Mutating a minibinder against imidazolonepropionase

The target, a eukaryotic imidazolonepropionase: MSNSFKLIVRNAKQLVTITKNHEKMLCGEAMNHIEIIENGSIIIGKDGLISAVGPAAEIEKTYAGCTFDKEIDATGLCVIPGLVDGHTHPVYAGDRVNEYRMKLEGATYMDIHRIGGGIGFTVRHTHDASEDELLENVKSRLMTMLRHGTTLAECKSGYGLVTDDEIKLLRVLQRVKKEVPLDIVMNLLAAHSVPVGYTSEEATQMIINEMIPKAIALKEKGELDIELIDISNPKKVPIFGIP

The starting binder, 67 residues long: MRRRRSDVFAFIFNPENGGKMDEESKKRFLELAKELGYDELAIELVEKVLDLVSKSNGDFTIKLSRS

Computed backbone of the complex, before any changes:
Amino acid sequence: MSNSFKLIVRNAKQLVTITKNHEKMLCGEAMNHIEIIENGSIIIGKDGLISAVGPAAEIEKTYAGCTFDKEIDATGLCVIPGLVDGHTHPVYAGDRVNEYRMKLEGATYMDIHRIGGGIGFTVRHTHDASEDELLENVKSRLMTMLRHGTTLAECKSGYGLVTDDEIKLLRVLQRVKKEVPLDIVMNLLAAHSVPVGYTSEEATQMIINEMIPKAIALKEKGELDIELIDISNPKKVPIFGIP
Amino acid sequence: MRRRRSDVFAFIFNPENGGKMDEESKKRFLELAKELGYDELAIELVEKVLDLVSKSNGDFTIKLSRS
């Protein structure tokens, strides 16, 4: 039974494990310490979990005679843990390329707002988009992240704003979990902005009385694997990074 | 040039599998939200969400995000 494995990665120049004792979390001073195995090999089981990690010579001796569905020669290469992205908003519609082009041509923020740009543009297009449209967009975005080394991402909603649209975004995330090999942590971002036509009080009451109870019910039914609820500070968050 | 990252303070309130929300922990969490600049309406939202989650059967982690 344990003589057959999914993958071996052989002879990595450096194999970075980070933890010594399978810690779930490193805190404080422990965060400054990296575990590195020089000339190491790693074995992945049929379940997709790490079955062994250690010096290449020791792995070769211990697992002699075992079979592997795939073998990778990592001679001269380094192996690192998959990257974690703890802040992504991958579920939205609306191509903002025209807004970017306008900025390159000297348009002001007021000009961009005049044509309906900014967060309101994204909210409106996301409301209008079907689950299938959003799914294809998210899938493409997540596969790009995976190709660049990200294996776990916190994926937030937040462009829906009203109950039914926020739930739509979470359903898209639920569906895409089965379609990409990247691990997703589903985050309901409540109170990202005040929806058009609402006061702050009305939006707050909708979240308390409708959105959160509905999200809880869907999680309890097993329909949505919501792990996080993020409550933003009501101060405006910049849409673009400032270098 | 100064790089600016979003200040995400992951203040995890997880009442542990099978545990109930501790009123002292809830109070501390709300005080933290106040220190992060959440106004009165946002504090009400945080408190009500904590109450709803604590009564549920699901395990949730509640995050406060600094804008």

The site combined a helical stretch of the target, including T204, I208, I212 and I216, with a strand running from L228 to S232. The binder laid its second helix across this largely nonpolar surface and paired its second strand with the target's. All structures and binding effects here were computed, and none was measured. Each round mutated the best design so far, called the parent, and was judged against it.

What V53F produced in the first round was far weaker predicted binding. The binder's V53, in the second helix, had only grazed target I216 and I229, and with phenylalanine the complex could not be modelled reliably. There may have been no room for a ring, and the parent stayed.

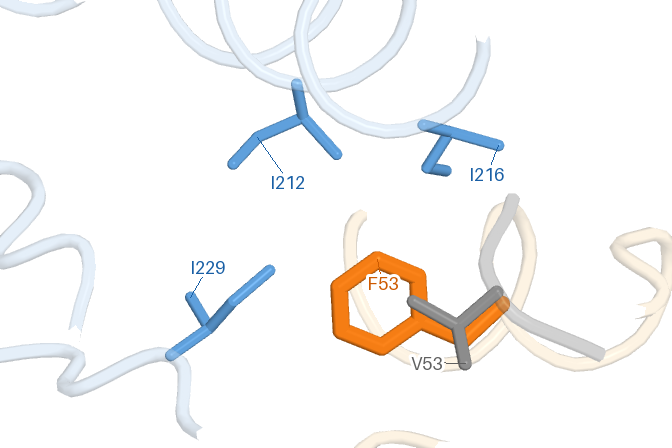
V53F beside target I212, I216 and I229, with the old side chain gray, the new one orange and target residues blue. These views use one predicted model apiece and draw its polar contacts as dashes; the description keeps to bonds found in a majority of the models.

The call for K63I was flat predicted binding. On the binder's second strand, K63 had formed a salt bridge with target E154 while sitting near the like charge of K156. Isoleucine removed both and kept the backbone hydrogen bonds to I229 and I231. Attraction and repulsion may have roughly cancelled, and the mutation was set aside.

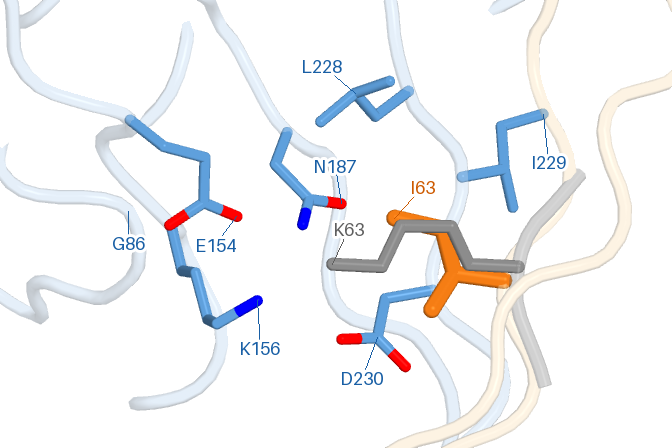
K63I with target E154, K156, L228, I229 and D230.

After R2D, predicted affinity held. Neither side chain made lasting contact with the target from this loop at the binder's N-terminus, which probably made the charge reversal unimportant. The parent was retained.

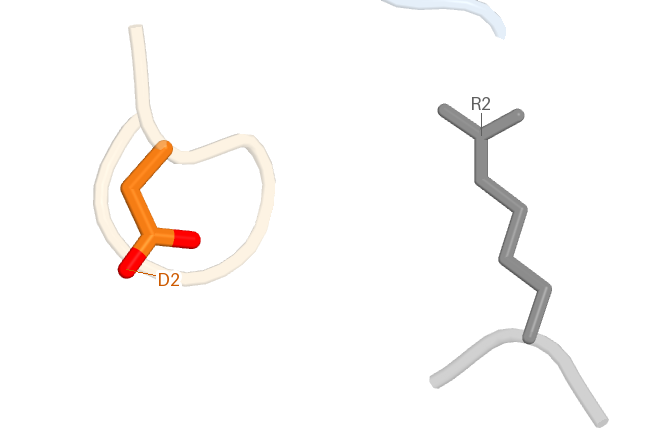
R2D, with the old binder laid onto the new pose and no target residue near enough to draw.

Next came A42V, K48G and V49L, which together greatly worsened predicted binding. In the parent's helix, A42 had rested on target P234, K48 on I208, and V49 on I229 and I231. The rejected variant gave no trustworthy complex. Crowding by larger side chains or a helix loosened by glycine could each have contributed.

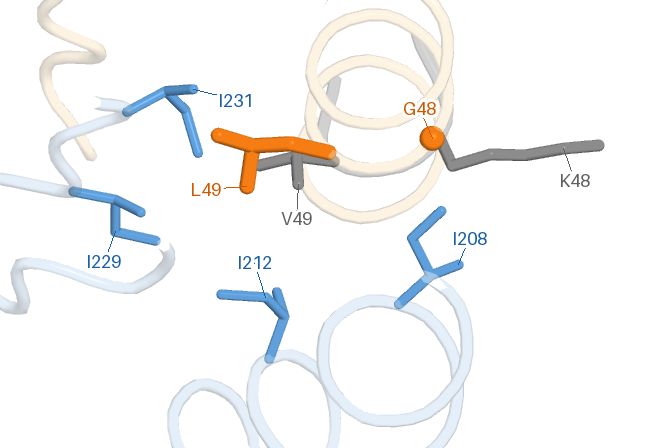
V49L and K48G with target I208, I212, I229 and I231.

S56T left computed binding essentially unaltered. Serine, late in the binder's helix, had leaned on target I216, whereas threonine only brushed I216 and E220. The extra methyl group apparently found nothing useful to cover, and it was not kept.

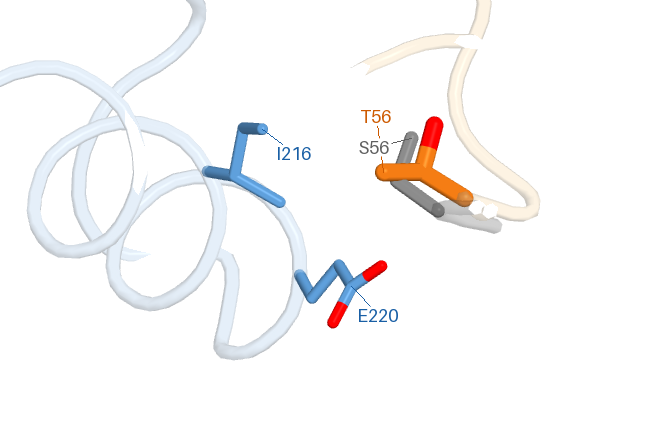
S56T with target I216 and E220.

For Y38F, the prediction was again flat. This binder loop residue lost its hydrogen bonds to the backbone of target I231 and N233, but its ring still lay against I231, S232 and N233. The hydroxyl seemed dispensable, though a new bond from binder S67 to N233 may have compensated. Tyrosine stayed.

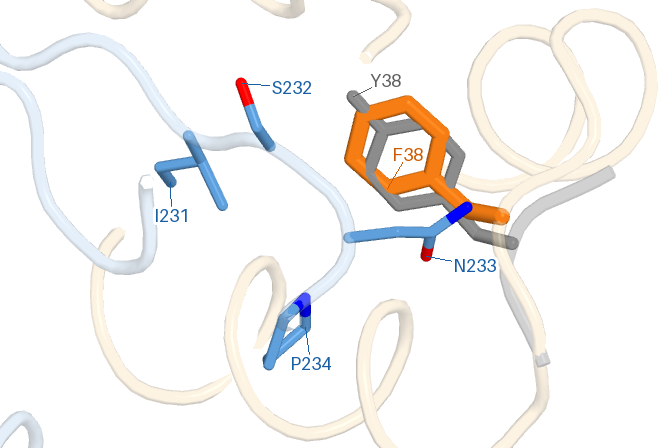
Y38F with target I231, S232, N233 and P234.

As a result of L41Y, predicted affinity decreased. The leucine on the binder's helix had covered target S200, E201 and T204. Tyrosine gained a hydrogen bond to T204 but let go of the other two, and binder S65 lost its backbone pairing with N233. The new bond apparently did not repay the lost fit, so leucine remained.

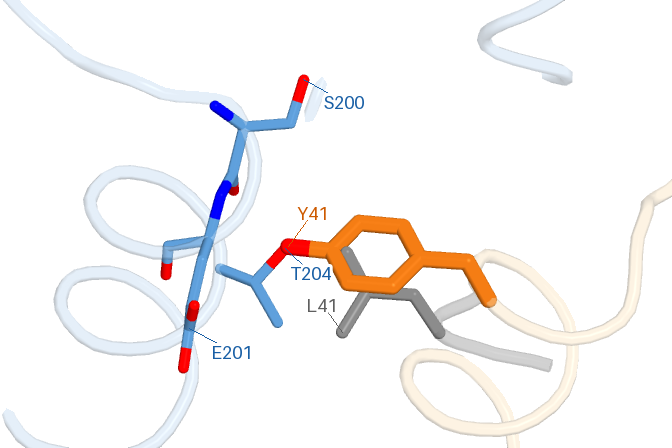
L41Y with target S200, E201 and T204.

Then came S56G, which tended to leave modelled binding alone. Glycine gave up target I216 and only skimmed E220, while some binder hydrogen bonds to N233 disappeared. Taken with S56T, this suggested that the serine contributed little. The parent did not change.

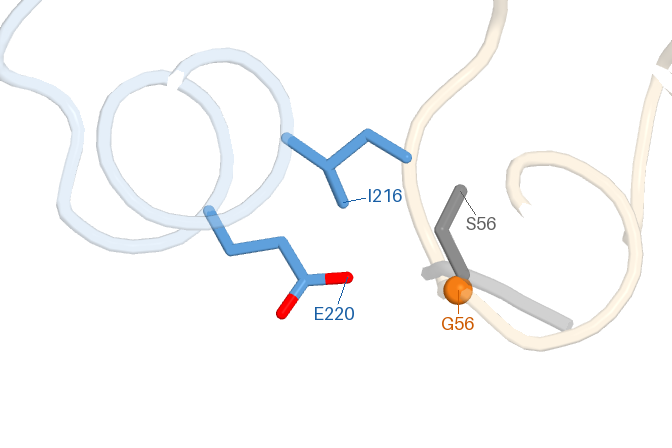
S56G with target I216 and E220.

Combining V53E, T61I and R66K produced far weaker predicted binding, and the set was dropped. Binder I61 preserved threonine's strand pairing and its contact with target L228, and position 66 remained marginal. E53 made no stable contact, and neighbouring L52 lost target I208. A charge beside the nonpolar face was a plausible cause, but it was not tested alone.

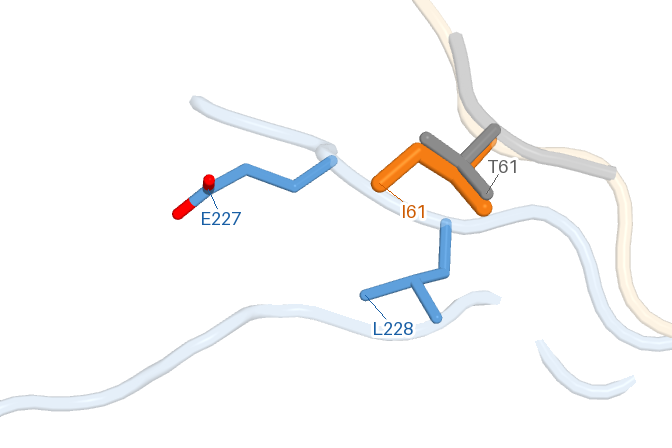
T61I with target E227 and L228.

With A42E, K48E and F60Q, predicted binding was sharply down. Binder F60 had nestled among target I216, K219, I226 and I229. Glutamine hydrogen bonded to K219 and the E227 backbone but abandoned I216 and I226. E42 traded P234 for N233, E48 still lay on I208, and the binder shifted. Polar bonds may have been poor substitutes for nonpolar burial, although no single mutation could be blamed. None was kept.

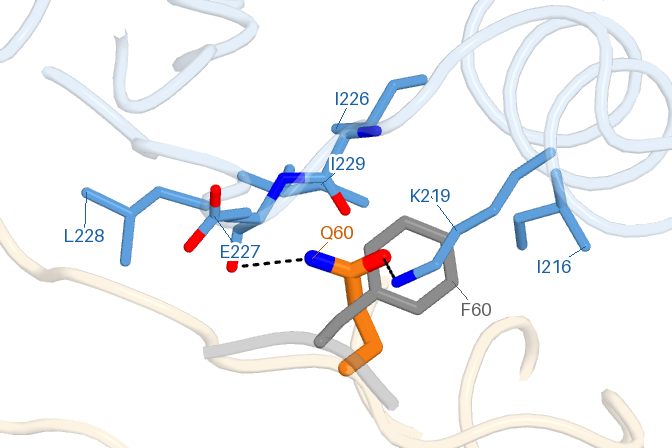
F60Q with target I216, K219, I226, E227 and I229.

Under F60Y, K63E and R66L, computed affinity held. Binder Y60 retained the ring's contacts except for target I216. E63 formed a salt bridge with K156 but sat near the negative E154 and D230, another apparent trade-off, while L66 hardly reached V237. The parent stayed.

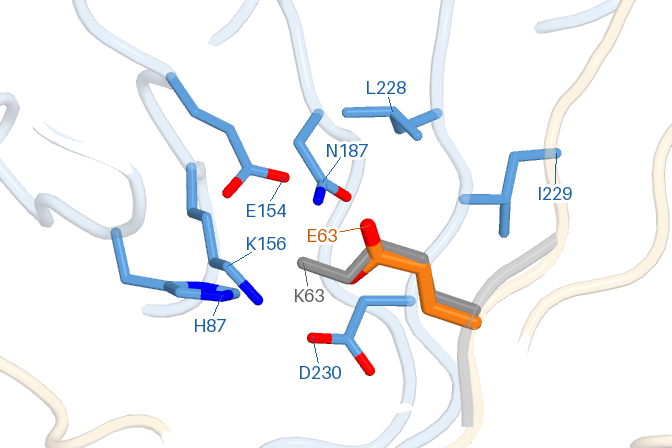
K63E with target E154, K156, L228 and D230.

A42W, L45F and L52W together made predicted binding much worse, leaving no dependable pose. Binder L45 had fitted against target T204, I207, I208 and I231, L52 against I208, I212 and P213, and A42 against P234. So much aromatic bulk probably overfilled the helix face, and the set was rejected.

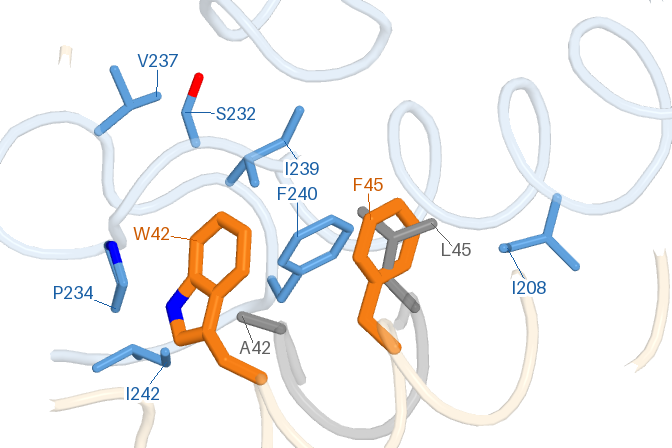
L45F and A42W with target I208, S232, P234, V237 and F240.

A42F on its own gave weaker predicted binding and was also discarded. The ring met target I231, S232 and N233 instead of P234, the binder moved, and its Y38 lost hold of I231. Phenylalanine seemed to compete for the tyrosine's space, consistent with the poor showing of every variant that enlarged A42.

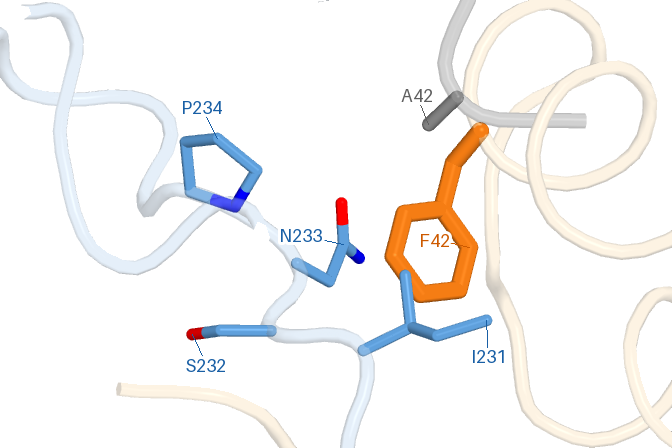
A42F with target I231, S232, N233 and P234.

The call for G58L was that predicted binding went up. In the loop between the binder's helix and strand, glycine had scarcely reached target K219 and E220, and leucine settled against both. These charged residues have nonpolar stems that a leucine can cover, which probably outweighed the hydrogen bonds lost at binder N57 and S65. This design became the parent.

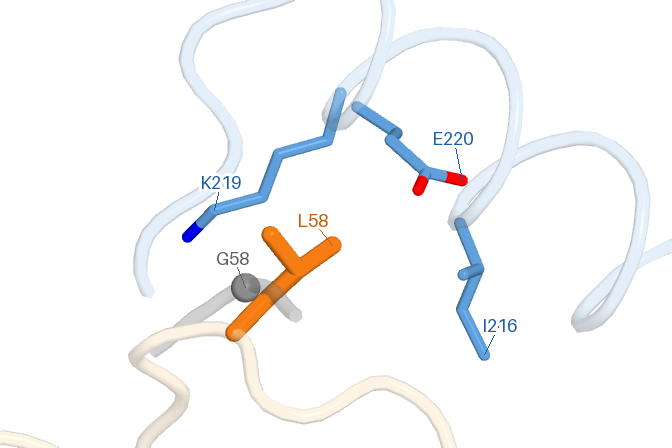
G58L with target I216, K219 and E220.

Following L52R, predicted affinity held at the new parent's level. Arginine kept the helix's contacts with target I208, I212 and P213 and added hydrogen bonds to N209 and the I208 backbone. Its long stem apparently stood in for leucine, but it brought no clear gain and was not adopted.

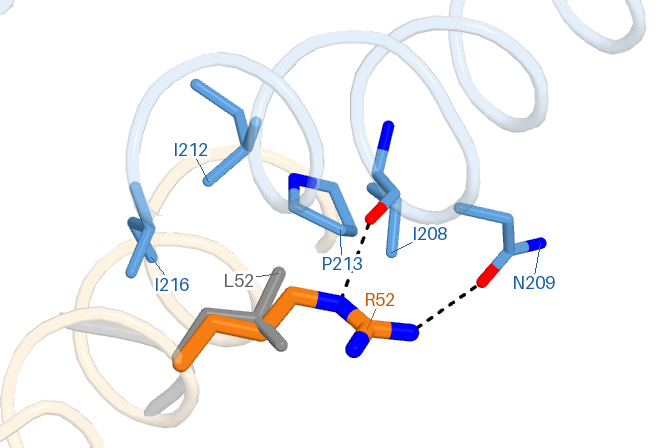
L52R with target I208, N209, I212 and P213.

Next were F11Y, E44Y and K63I, which together improved predicted binding and were all carried forward. On the binder's helix, E44 had only brushed target Q205 and I208, whereas tyrosine lay against T204 and I208. Position 11, in the first strand, made no lasting contact before or after, and I63 shed lysine's charge interactions while preserving the strand pairing. Since K63I had been neutral in the earlier parent, Y44 was the likeliest contributor, though it was never isolated.

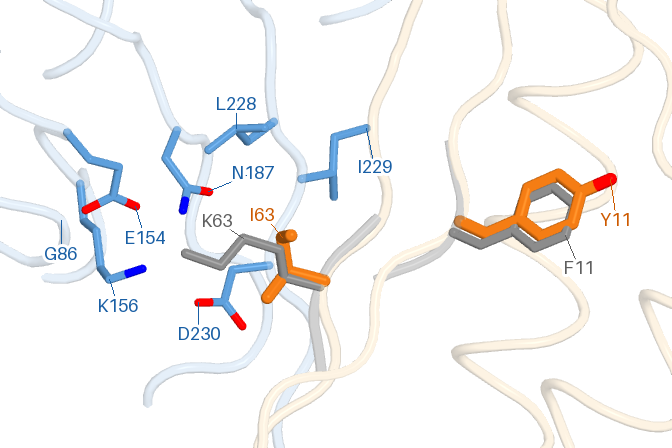
K63I and F11Y, with target E154, K156, L228, I229 and D230.

What K48R, D59L and F60E produced was far weaker predicted binding, so the parent stood. Binder R48 still rested on target I208. L59 gave up aspartate's salt bridge to K219 and moved onto the patch that F60 had occupied, while E60 only grazed E227. Binder T61 also lost its backbone pairing with E227. As with F60Q, losing the ring was a likely cause, though again it came with other mutations.

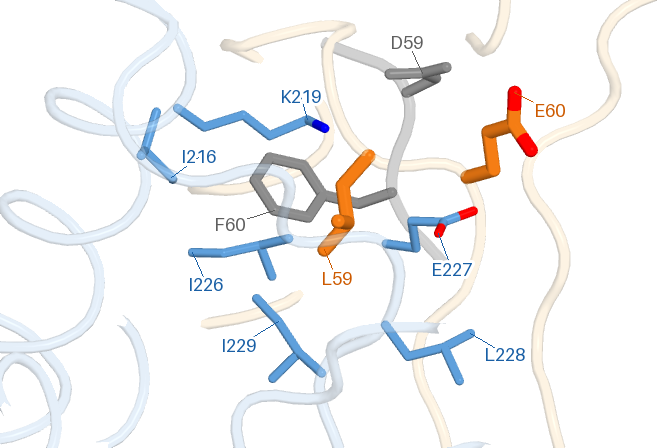
D59L and F60E with target I216, K219, I226, E227 and I229.

The best design carried F11Y, E44Y, K63I and G58L. It had a confidently modelled interface and was predicted to bind far better than the start.

Its sequence: MRRRRSDVFAYIFNPENGGKMDEESKKRFLELAKELGYDELAIYLVEKVLDLVSKSNLDFTIILSRS

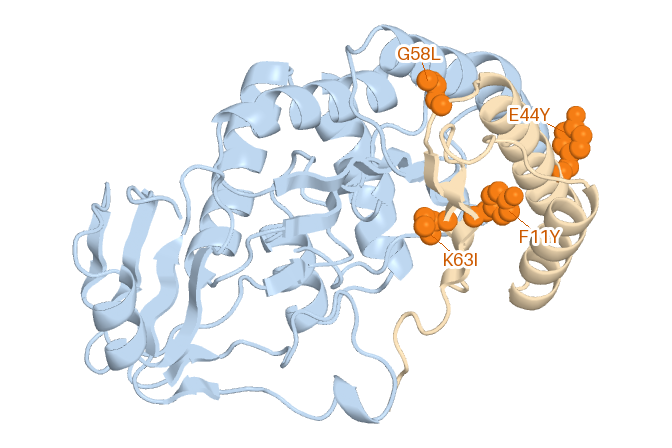
The final complex, with the target pale blue, the binder pale orange and the side chains that differ from the start as orange spheres.

For this target, the predictions favored a closely fitted, mostly nonpolar helix beside a paired strand. Binder L41, L45, V46, V49 and L52 covered the surface around target T204, I208, I212 and I231, with arginine tolerated at 52. The backbone of binder residues 61 and 63 paired with target E227, I229 and I231, while the charge at 63 seemed to matter little. Aromatic rings suited binder positions 38 and 60, and the gains came at the rim, from leucine at 58 and probably tyrosine at 44. The predictions argued against enlarging the binder's A42 or V53 and against tyrosine at 41. Less directly, they warned against a charge at 53, a non-aromatic polar residue at 60 and several bulky additions to the helix face at once.